Designing a nanobody against a bacterial VWFA domain

The target is a bacterial protein containing a von Willebrand factor A (VWFA) domain, and the sequence shown may be only part of it. The site consists mostly of loops, bordered by strand and helix, and mixes aromatic and charged side chains.

Target sequence: MLGAFALVSFLAAAAGGAWAADRAEVDLELILAVDVSGSIDEDEGRLQREGYLRALTDPGVIRAIQAGRRKKIAIAYVEWAGYRWQRLVADWTLVQDTATARALTEKIKASERVAGPFTSLSGIIDYSVPLFGKAYKGHRQVLDISGDGPNNRGRPVALARDQAVAKGIVINGLPIINERPNPWGRMPMQHLDLYYRNCVVGGQGSFLVVARNFIDFARAVRRKLILEIVGTTPPGRPVLAAAQPSGVPHCDAFLRPTQNYEDY

Starting nanobody: DVQLVESGGGLVQPGGSLRLSCAASGDISRIGFMGWYRQAPGKQRELVATISRKGYTFYADSVKGRFTISRDNAKNTVYLQMNSLRPEDTAVYYCNAAYYDKYGPATDYWGQGTLVTVSS

Co-folded model of the target and the binder:
Amino acid sequence: MLGAFALVSFLAAAAGGAWAADRAEVDLELILAVDVSGSIDEDEGRLQREGYLRALTDPGVIRAIQAGRRKKIAIAYVEWAGYRWQRLVADWTLVQDTATARALTEKIKASERVAGPFTSLSGIIDYSVPLFGKAYKGHRQVLDISGDGPNNRGRPVALARDQAVAKGIVINGLPIINERPNPWGRMPMQHLDLYYRNCVVGGQGSFLVVARNFIDFARAVRRKLILEIVGTTPPGRPVLAAAQPSGVPHCDAFLRPTQNYEDY
Amino acid sequence: DVQLVESGGGLVQPGGSLRLSCAASGDISRIGFMGWYRQAPGKQRELVATISRKGYTFYADSVKGRFTISRDNAKNTVYLQMNSLRPEDTAVYYCNAAYYDKYGPATDYWGQGTLVTVSS
């Protein structure tokens, strides 16, 4: 069903022969890549999705879109977990006003949130790269990754990040800090924000916004969207990767030593 | 520790059907997801399907509409019903069980695999 709309968008260009596709220009192509790993329980998942739905229709977000030169952006919404576990929940949707933002939220609401096993940050990066530049021609291309855990499946995340950045994609992060131990006593990862800064975030103008917990998620998403749409870097210094605080693991610390991403 | 025992593989003609089973035993209370992966000769292991403890399913695009994953909680067994089989489905099929792991290294277990051959 969704593929038919994408084909209609490209059919107008096919009559012209072997040209670059005529794609509508937008200020931003934004992929919202939302972690649905099993570490996120049902209440947290509800807050996560509600946070996105609320932020996408927020008047401040709409005003930020309308302040751009082209007054429109394109958004895709992807839920991800382990290696090759990605669901394109809402394909590229043009957003320029409250009505088009609401149409996007209806696409998201039409799809039940489904949790998946493992966490592959490299997987969602690699899945997302070829999605850019197909339906729309964006002045900027941003992959916005929100999640509560490190890369534990697939290939090295910093390598995937660097290759995406080399293609002109900016990767922003929304690490969700969660201090509750799981029922089996494993404590949350300390310094997830530093992990995201060192291993996930990349590209000129990239930044992160921390959600202090899932209750704080809606505020963090709203702020992050406005900053991404306006295109300004938040004030403040990044925490340096070269000065590793005690207890911050290397980017690949959770990948098995004898296993590469091909074992999935 | 979790032990996974697959069964149901074999030789089948194109267009045929097979049902794979994976029985889990041991410390199964922590399992949040079970699934099937496959590896054809000379290819990378690939995800086929997953099912959560609550019954939510996910399928690779290559098998959607042909394969169905299901579970019997009373028997701690996951099934893969494979219909309309094609030669490209020929592979060793591996069962996987993944714990809920909120943070850090994820714990999972693998079966030894069961061979599915689709040829005329």

Numbering runs sequentially along each chain, without an antibody scheme. All structures and binding effects here are predictions, and nothing has been measured. Mutations are always in the binder, and each variant is compared with the parent sequence, the best design up to that point.

1. What do Y99F, Y103G and T107E do in CDR3? Binder Tyr103 rests against target Asp148, Met187 and Pro188 and hydrogen-bonds to Asn178, while Tyr99 and Thr107 have no lasting contacts. The predicted effect is positive, and this variant becomes the parent sequence. Gly103 only grazes the target, Phe99 and Glu107 stay clear, and binder Lys54 no longer packs against target Glu42. The contacts do not explain the gain, and no single mutation can be credited.

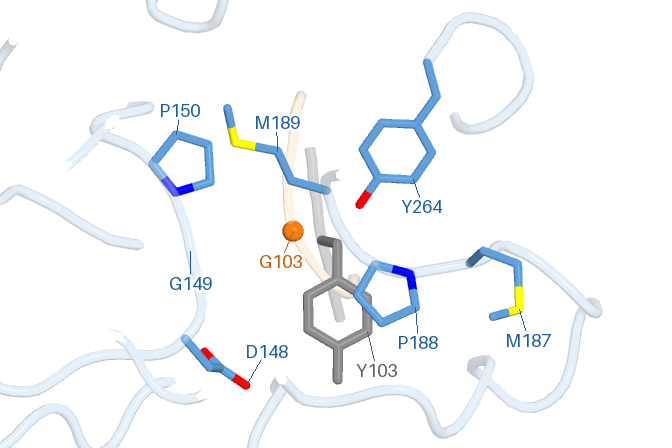
Y103G near target Asp148, Met187 and Pro188, with the old side chain gray, the new one orange and target residues blue. In every panel, a dashed line is a polar contact in that particular model; the description keeps to bonds found in a majority of the models.

2. How does the pair F33M and K102F fare? In CDR1, binder Phe33 lies against target Gly38, Ala115, Gly116 and Pro117. Binder Lys102 pairs with target Glu44, hydrogen-bonds to the Arg180 backbone and touches Ser39, Asn182 and Pro188. The pair is expected to hurt badly and is dropped. No reliable binding mode emerges, perhaps because one position loses its ring, the other its amine, or both.

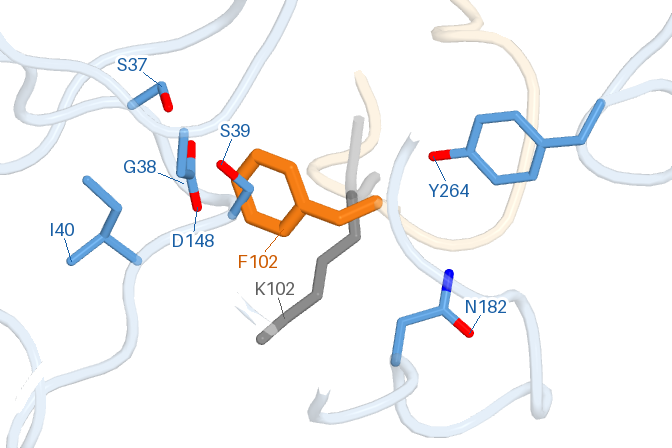
K102F, overlaid on the earlier design's pose, near target Ser39, Asp148 and Asn182.

3. What follows from N96A with D108Q? Binder Asn96 just brushes target Phe118, while Asp108 packs against it and forms a salt bridge with Arg153. The predicted effect is strongly negative, so the parent sequence stays. The binder cannot be placed with confidence. Losing the charge pair may contribute, but its effect cannot be separated from that of N96A.

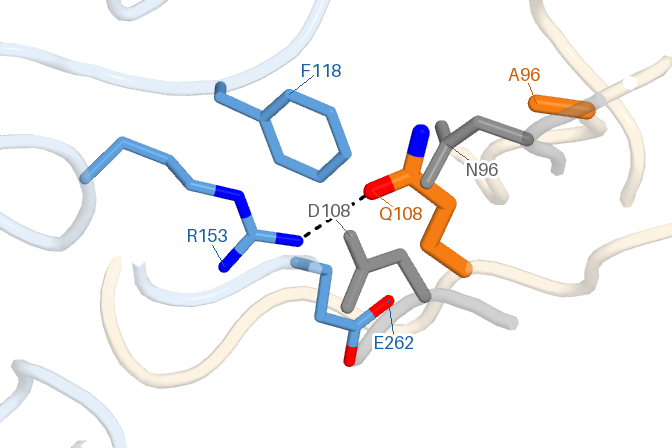
D108Q and N96A with target Phe118, Arg153 and Glu262.

4. What about I28T and G32N in CDR1? Neither binder Ile28 nor Gly32 touches the target consistently. These mutations are expected to help, and both are carried forward. Asn32 skims target Gly38 and Thr28 stays clear, while binder Tyr56 loses contact with target Val114 and binder Lys102 with target Ser39. An effect on loop shape is possible, but the contacts offer no clear reason.

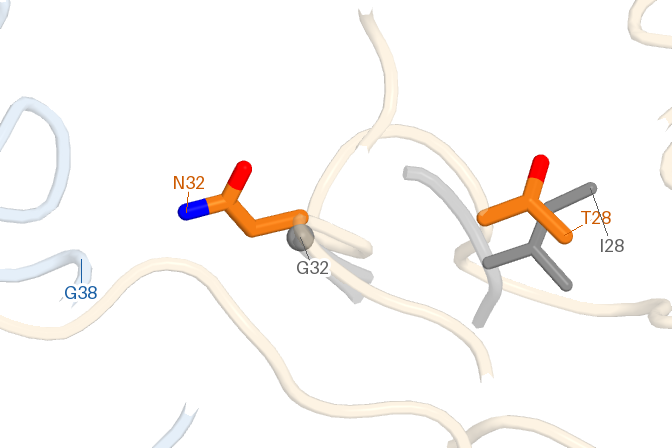
G32N and I28T with target Gly38.

5. What happens with N32G, F33L and D108E together? Binder Asn32 skims target Gly38, binder Phe33 covers Gly38 and Ala115 to Pro117, and binder Asp108 meets target Phe118 and Arg153. A large negative effect is predicted, and the variant is set aside. No dependable pose remains. Leucine may fit the surface less well than a flat ring, though the other mutations could share the blame.

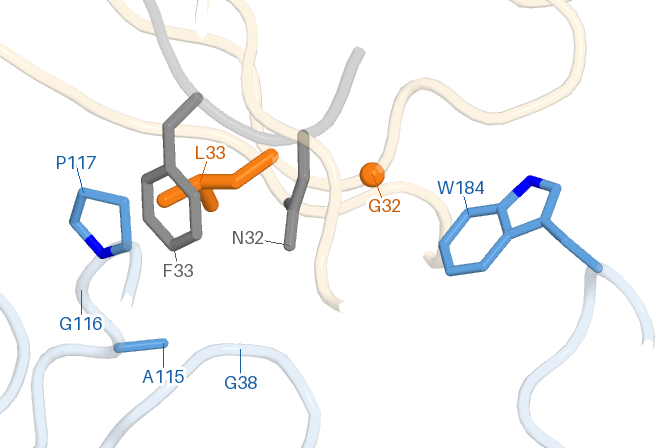
F33L and N32G with target Gly38, Ala115, Gly116, Pro117 and Trp184.

6. How do P105R and D108S affect CDR3? Binder Pro105 packs against target Phe254 and makes a backbone hydrogen bond to Arg186, while binder Asp108 pairs with target Arg153. The combination is expected to hurt and is not kept. Arg105 hydrogen-bonds to target Arg153 and Leu255 but leaves Phe254. Ser108 still touches target Phe118, without a salt bridge. The new hydrogen bonds probably fail to repay the lost packing and charge pairing.

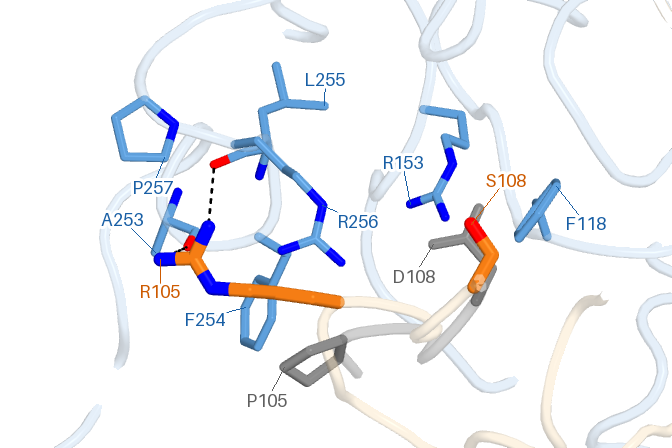
P105R and D108S with target Phe118, Arg153, Phe254 and Leu255.

7. What comes of T50P, F58D and A98S? In CDR2, binder Thr50 hydrogen-bonds to target Trp85 and touches Pro117, and binder Phe58 lies against target Trp85 and Arg87. Binder Ala98 touches target Phe118. The predicted effect is sharply negative, leaving the parent sequence in place. No convincing complex forms in the model. Proline lacks threonine's hydroxyl and can distort a strand, while aspartate and serine make nonpolar contacts polar, so any of them could be responsible.

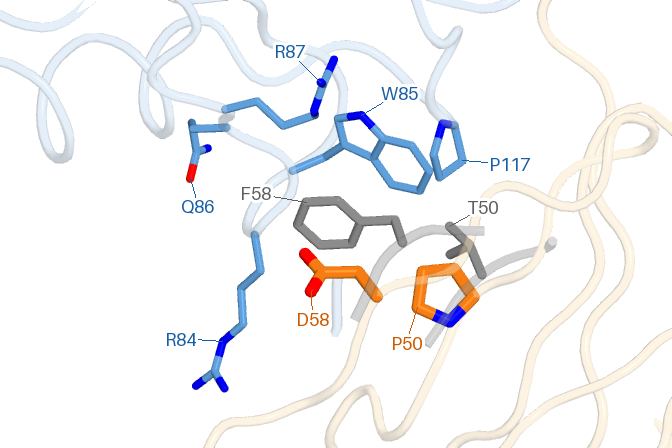
F58D and T50P with target Trp85, Arg87 and Pro117.

8. What does D108E do alone? Binder Asp108 touches target Phe118 and pairs with Arg153. The mutation is expected to hurt, so aspartate stays. Glu108 keeps both interactions, and binder Asp101 and Glu107 gain polar contacts with target Asn152 and Arg186, respectively. However, binder Ala106 loses its backbone hydrogen bond to target Arg153. The extra methylene probably shifts the loop, suggesting that length matters here as well as charge.

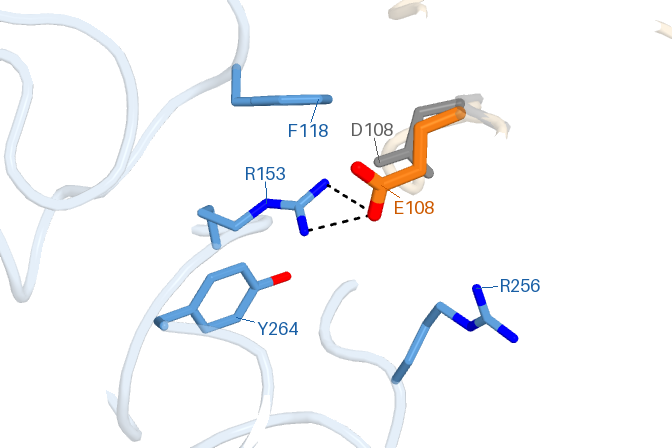
D108E with target Phe118, Arg153 and Arg256.

9. What is the effect of K102S? Binder Lys102 pairs with target Glu44, hydrogen-bonds to the Arg180 backbone and lies along Arg180 to Asn182 and Pro188. The prediction is negative, and lysine is retained. Ser102 touches only target Ser39, and the bond from binder Ala106 to target Arg153 disappears. Serine is probably too short to replace either lysine's packing or its charged tip.

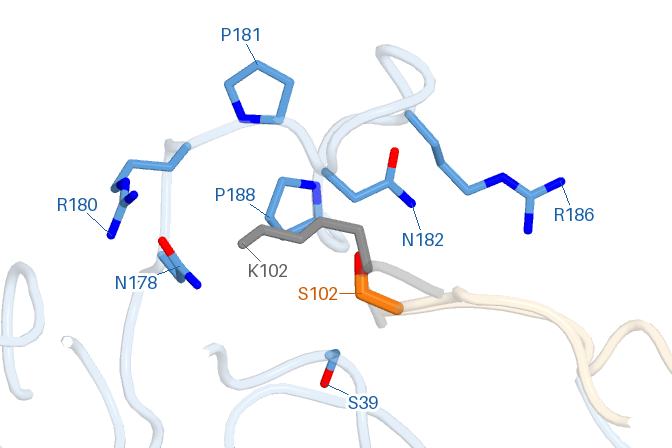
K102S with target Ser39, Arg180, Pro181, Asn182 and Pro188.

10. How does P105M fare? Binder Pro105 touches target Phe254 and bonds through its backbone to Arg186. This mutation is expected to help and joins the parent sequence. Met105 keeps the Phe254 contact but gives up the hydrogen bond. A flexible, nonpolar side chain may settle better against that ring, which would also fit arginine's failure to keep the contact in variant 6.

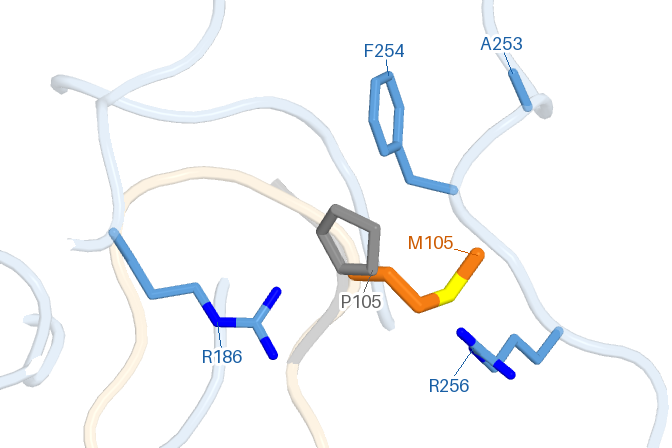
P105M with target Arg186, Ala253, Phe254 and Arg256.

11. What do F33M, G103K and G104I do together? Binder Phe33 covers target Gly38 and Ala115 to Pro117. Binder Gly103 grazes the target around Asp148 to Pro150, and the backbone of binder Gly104 hydrogen-bonds to target Asn152. They are expected to hurt severely and are discarded. The binder's position becomes uncertain. Replacing adjacent glycines could crowd or stiffen CDR3, but the loss of Phe33 might suffice.

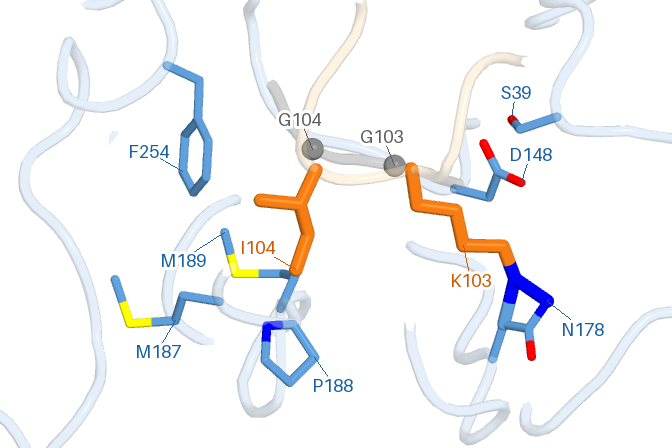
G103K and G104I with target Ser39, Asp148, Met187 and Phe254.

12. What about F33S, K102R and G104Y? Binder Phe33 and Gly104 make the contacts just described. Binder Lys102 now hydrogen-bonds to the backbones of target Ser39 and Arg180 and lies along Pro181, Asn182 and Arg186 to Pro188. Here the predicted effect is very negative, and the parent sequence stands. No trustworthy pose is found. The missing ring or the added bulk in CDR3 could explain this, so arginine cannot be judged separately.

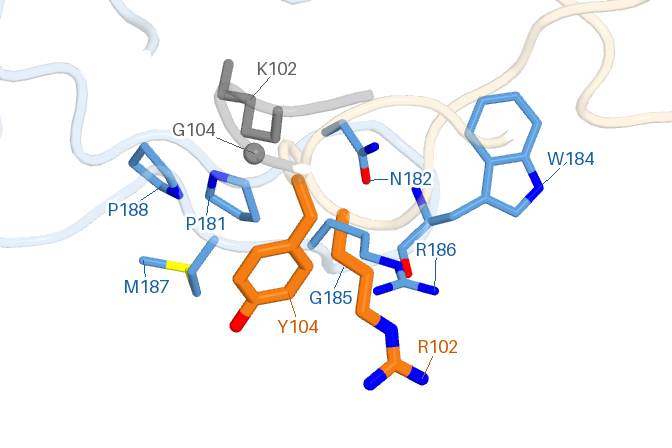
K102R and G104Y, overlaid on the earlier design's pose, with target Asn182, Trp184, Arg186 and Pro188.

13. What does F33I do by itself? Binder Phe33 lies against target Gly38, Ala115, Gly116 and Pro117. The mutation is expected to hurt greatly and is rejected. With only this position changed, the model no longer settles on a pose. These small target residues leave backbone exposed, which a flat ring probably covers better than a branched side chain. Hydrophobicity alone appears insufficient.

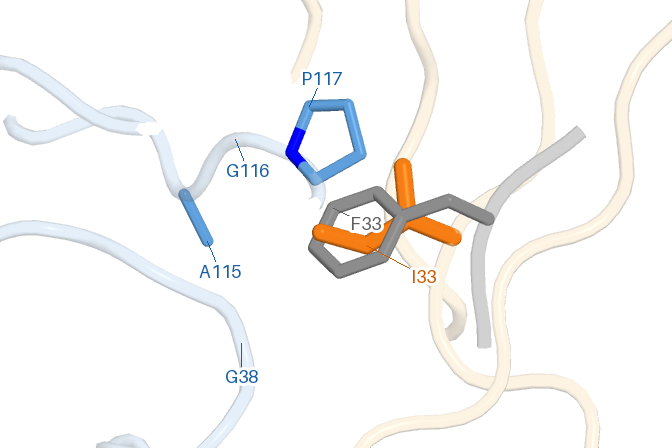
F33I with target Gly38, Ala115, Gly116 and Pro117.

14. What follows from F33H with Y56E? Binder Phe33 covers the same patch, while binder Tyr56 packs against and hydrogen-bonds to target Glu112. The predicted effect is about neutral, so the parent sequence is unchanged. His33 lies on target Ala115 to Pro117 and hydrogen-bonds to the Ala115 backbone. Glu56 touches target Val114 instead of Glu112, and binder Lys54 stops packing against target Glu42. Histidine probably preserves the useful flat shape, although the two mutations could offset each other.

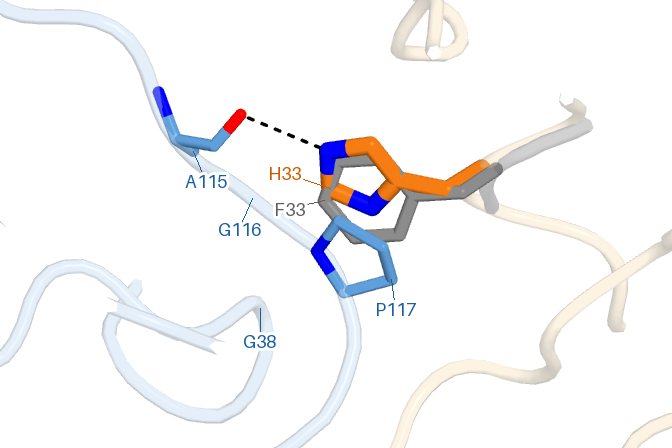
F33H with target Gly38, Ala115, Gly116 and Pro117.

15. How do D101E and G103R fare? Binder Asp101 hydrogen-bonds to the backbone of target Ser39, and binder Gly103 grazes Ser39, Asp148 to Pro150 and Met189. The predicted effect is negative, and neither is kept. Both new side chains make only glancing contacts. Binder Tyr56 regains target Val114, but binder Lys102 loses its hold on target Arg180, Pro181 and Asn182. The larger neighbors may displace the lysine.

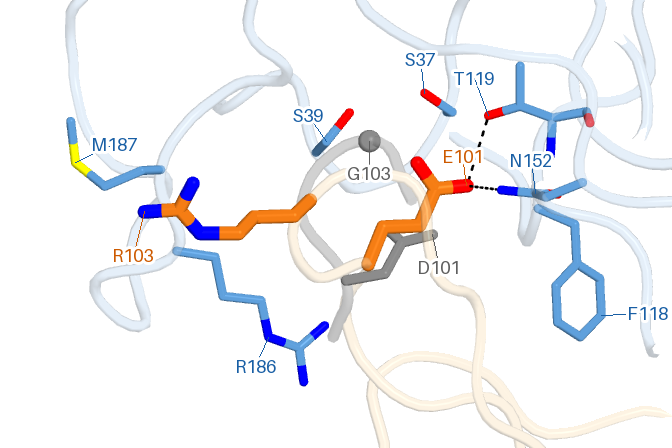
G103R and D101E, with the old binder overlaid on the new pose, near target Ser39, Asn152, Arg186 and Met187.

The best design overall is variant 10, carrying I28T, G32N, Y99F, Y103G, P105M and T107E. Its predicted binding is far better than that of the starting nanobody, and its interface is modelled with confidence.

Final nanobody: DVQLVESGGGLVQPGGSLRLSCAASGDTSRINFMGWYRQAPGKQRELVATISRKGYTFYADSVKGRFTISRDNAKNTVYLQMNSLRPEDTAVYYCNAAFYDKGGMAEDYWGQGTLVTVSS

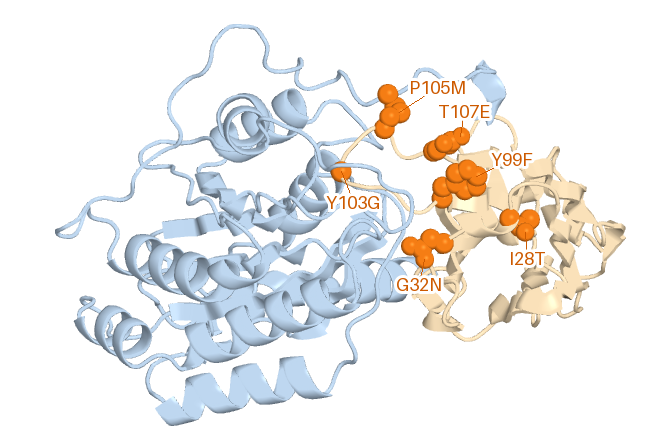
The final complex, with the target pale blue, the binder pale orange and side chains that differ from the start as orange spheres.

The predictions favor a flat ring at binder position 33 against target Ala115 to Pro117, with phenylalanine retained and histidine apparently tolerated. In CDR3 they favor a long lysine at 102 reaching target Arg180, a nonpolar methionine at 105 against target Phe254, and a short aspartate at 108 pairing with target Arg153. Single mutations support each of these positions.

With less certainty, they favor keeping binder Thr50 and Phe58 against target Trp85, binder Ala98 against target Phe118, and binder Asp101, Gly103 and Gly104 around the lysine, all tested only in combination. They argue against nonaromatic residues at 33, shortening 102, lengthening or neutralizing 108, and crowding the glycines.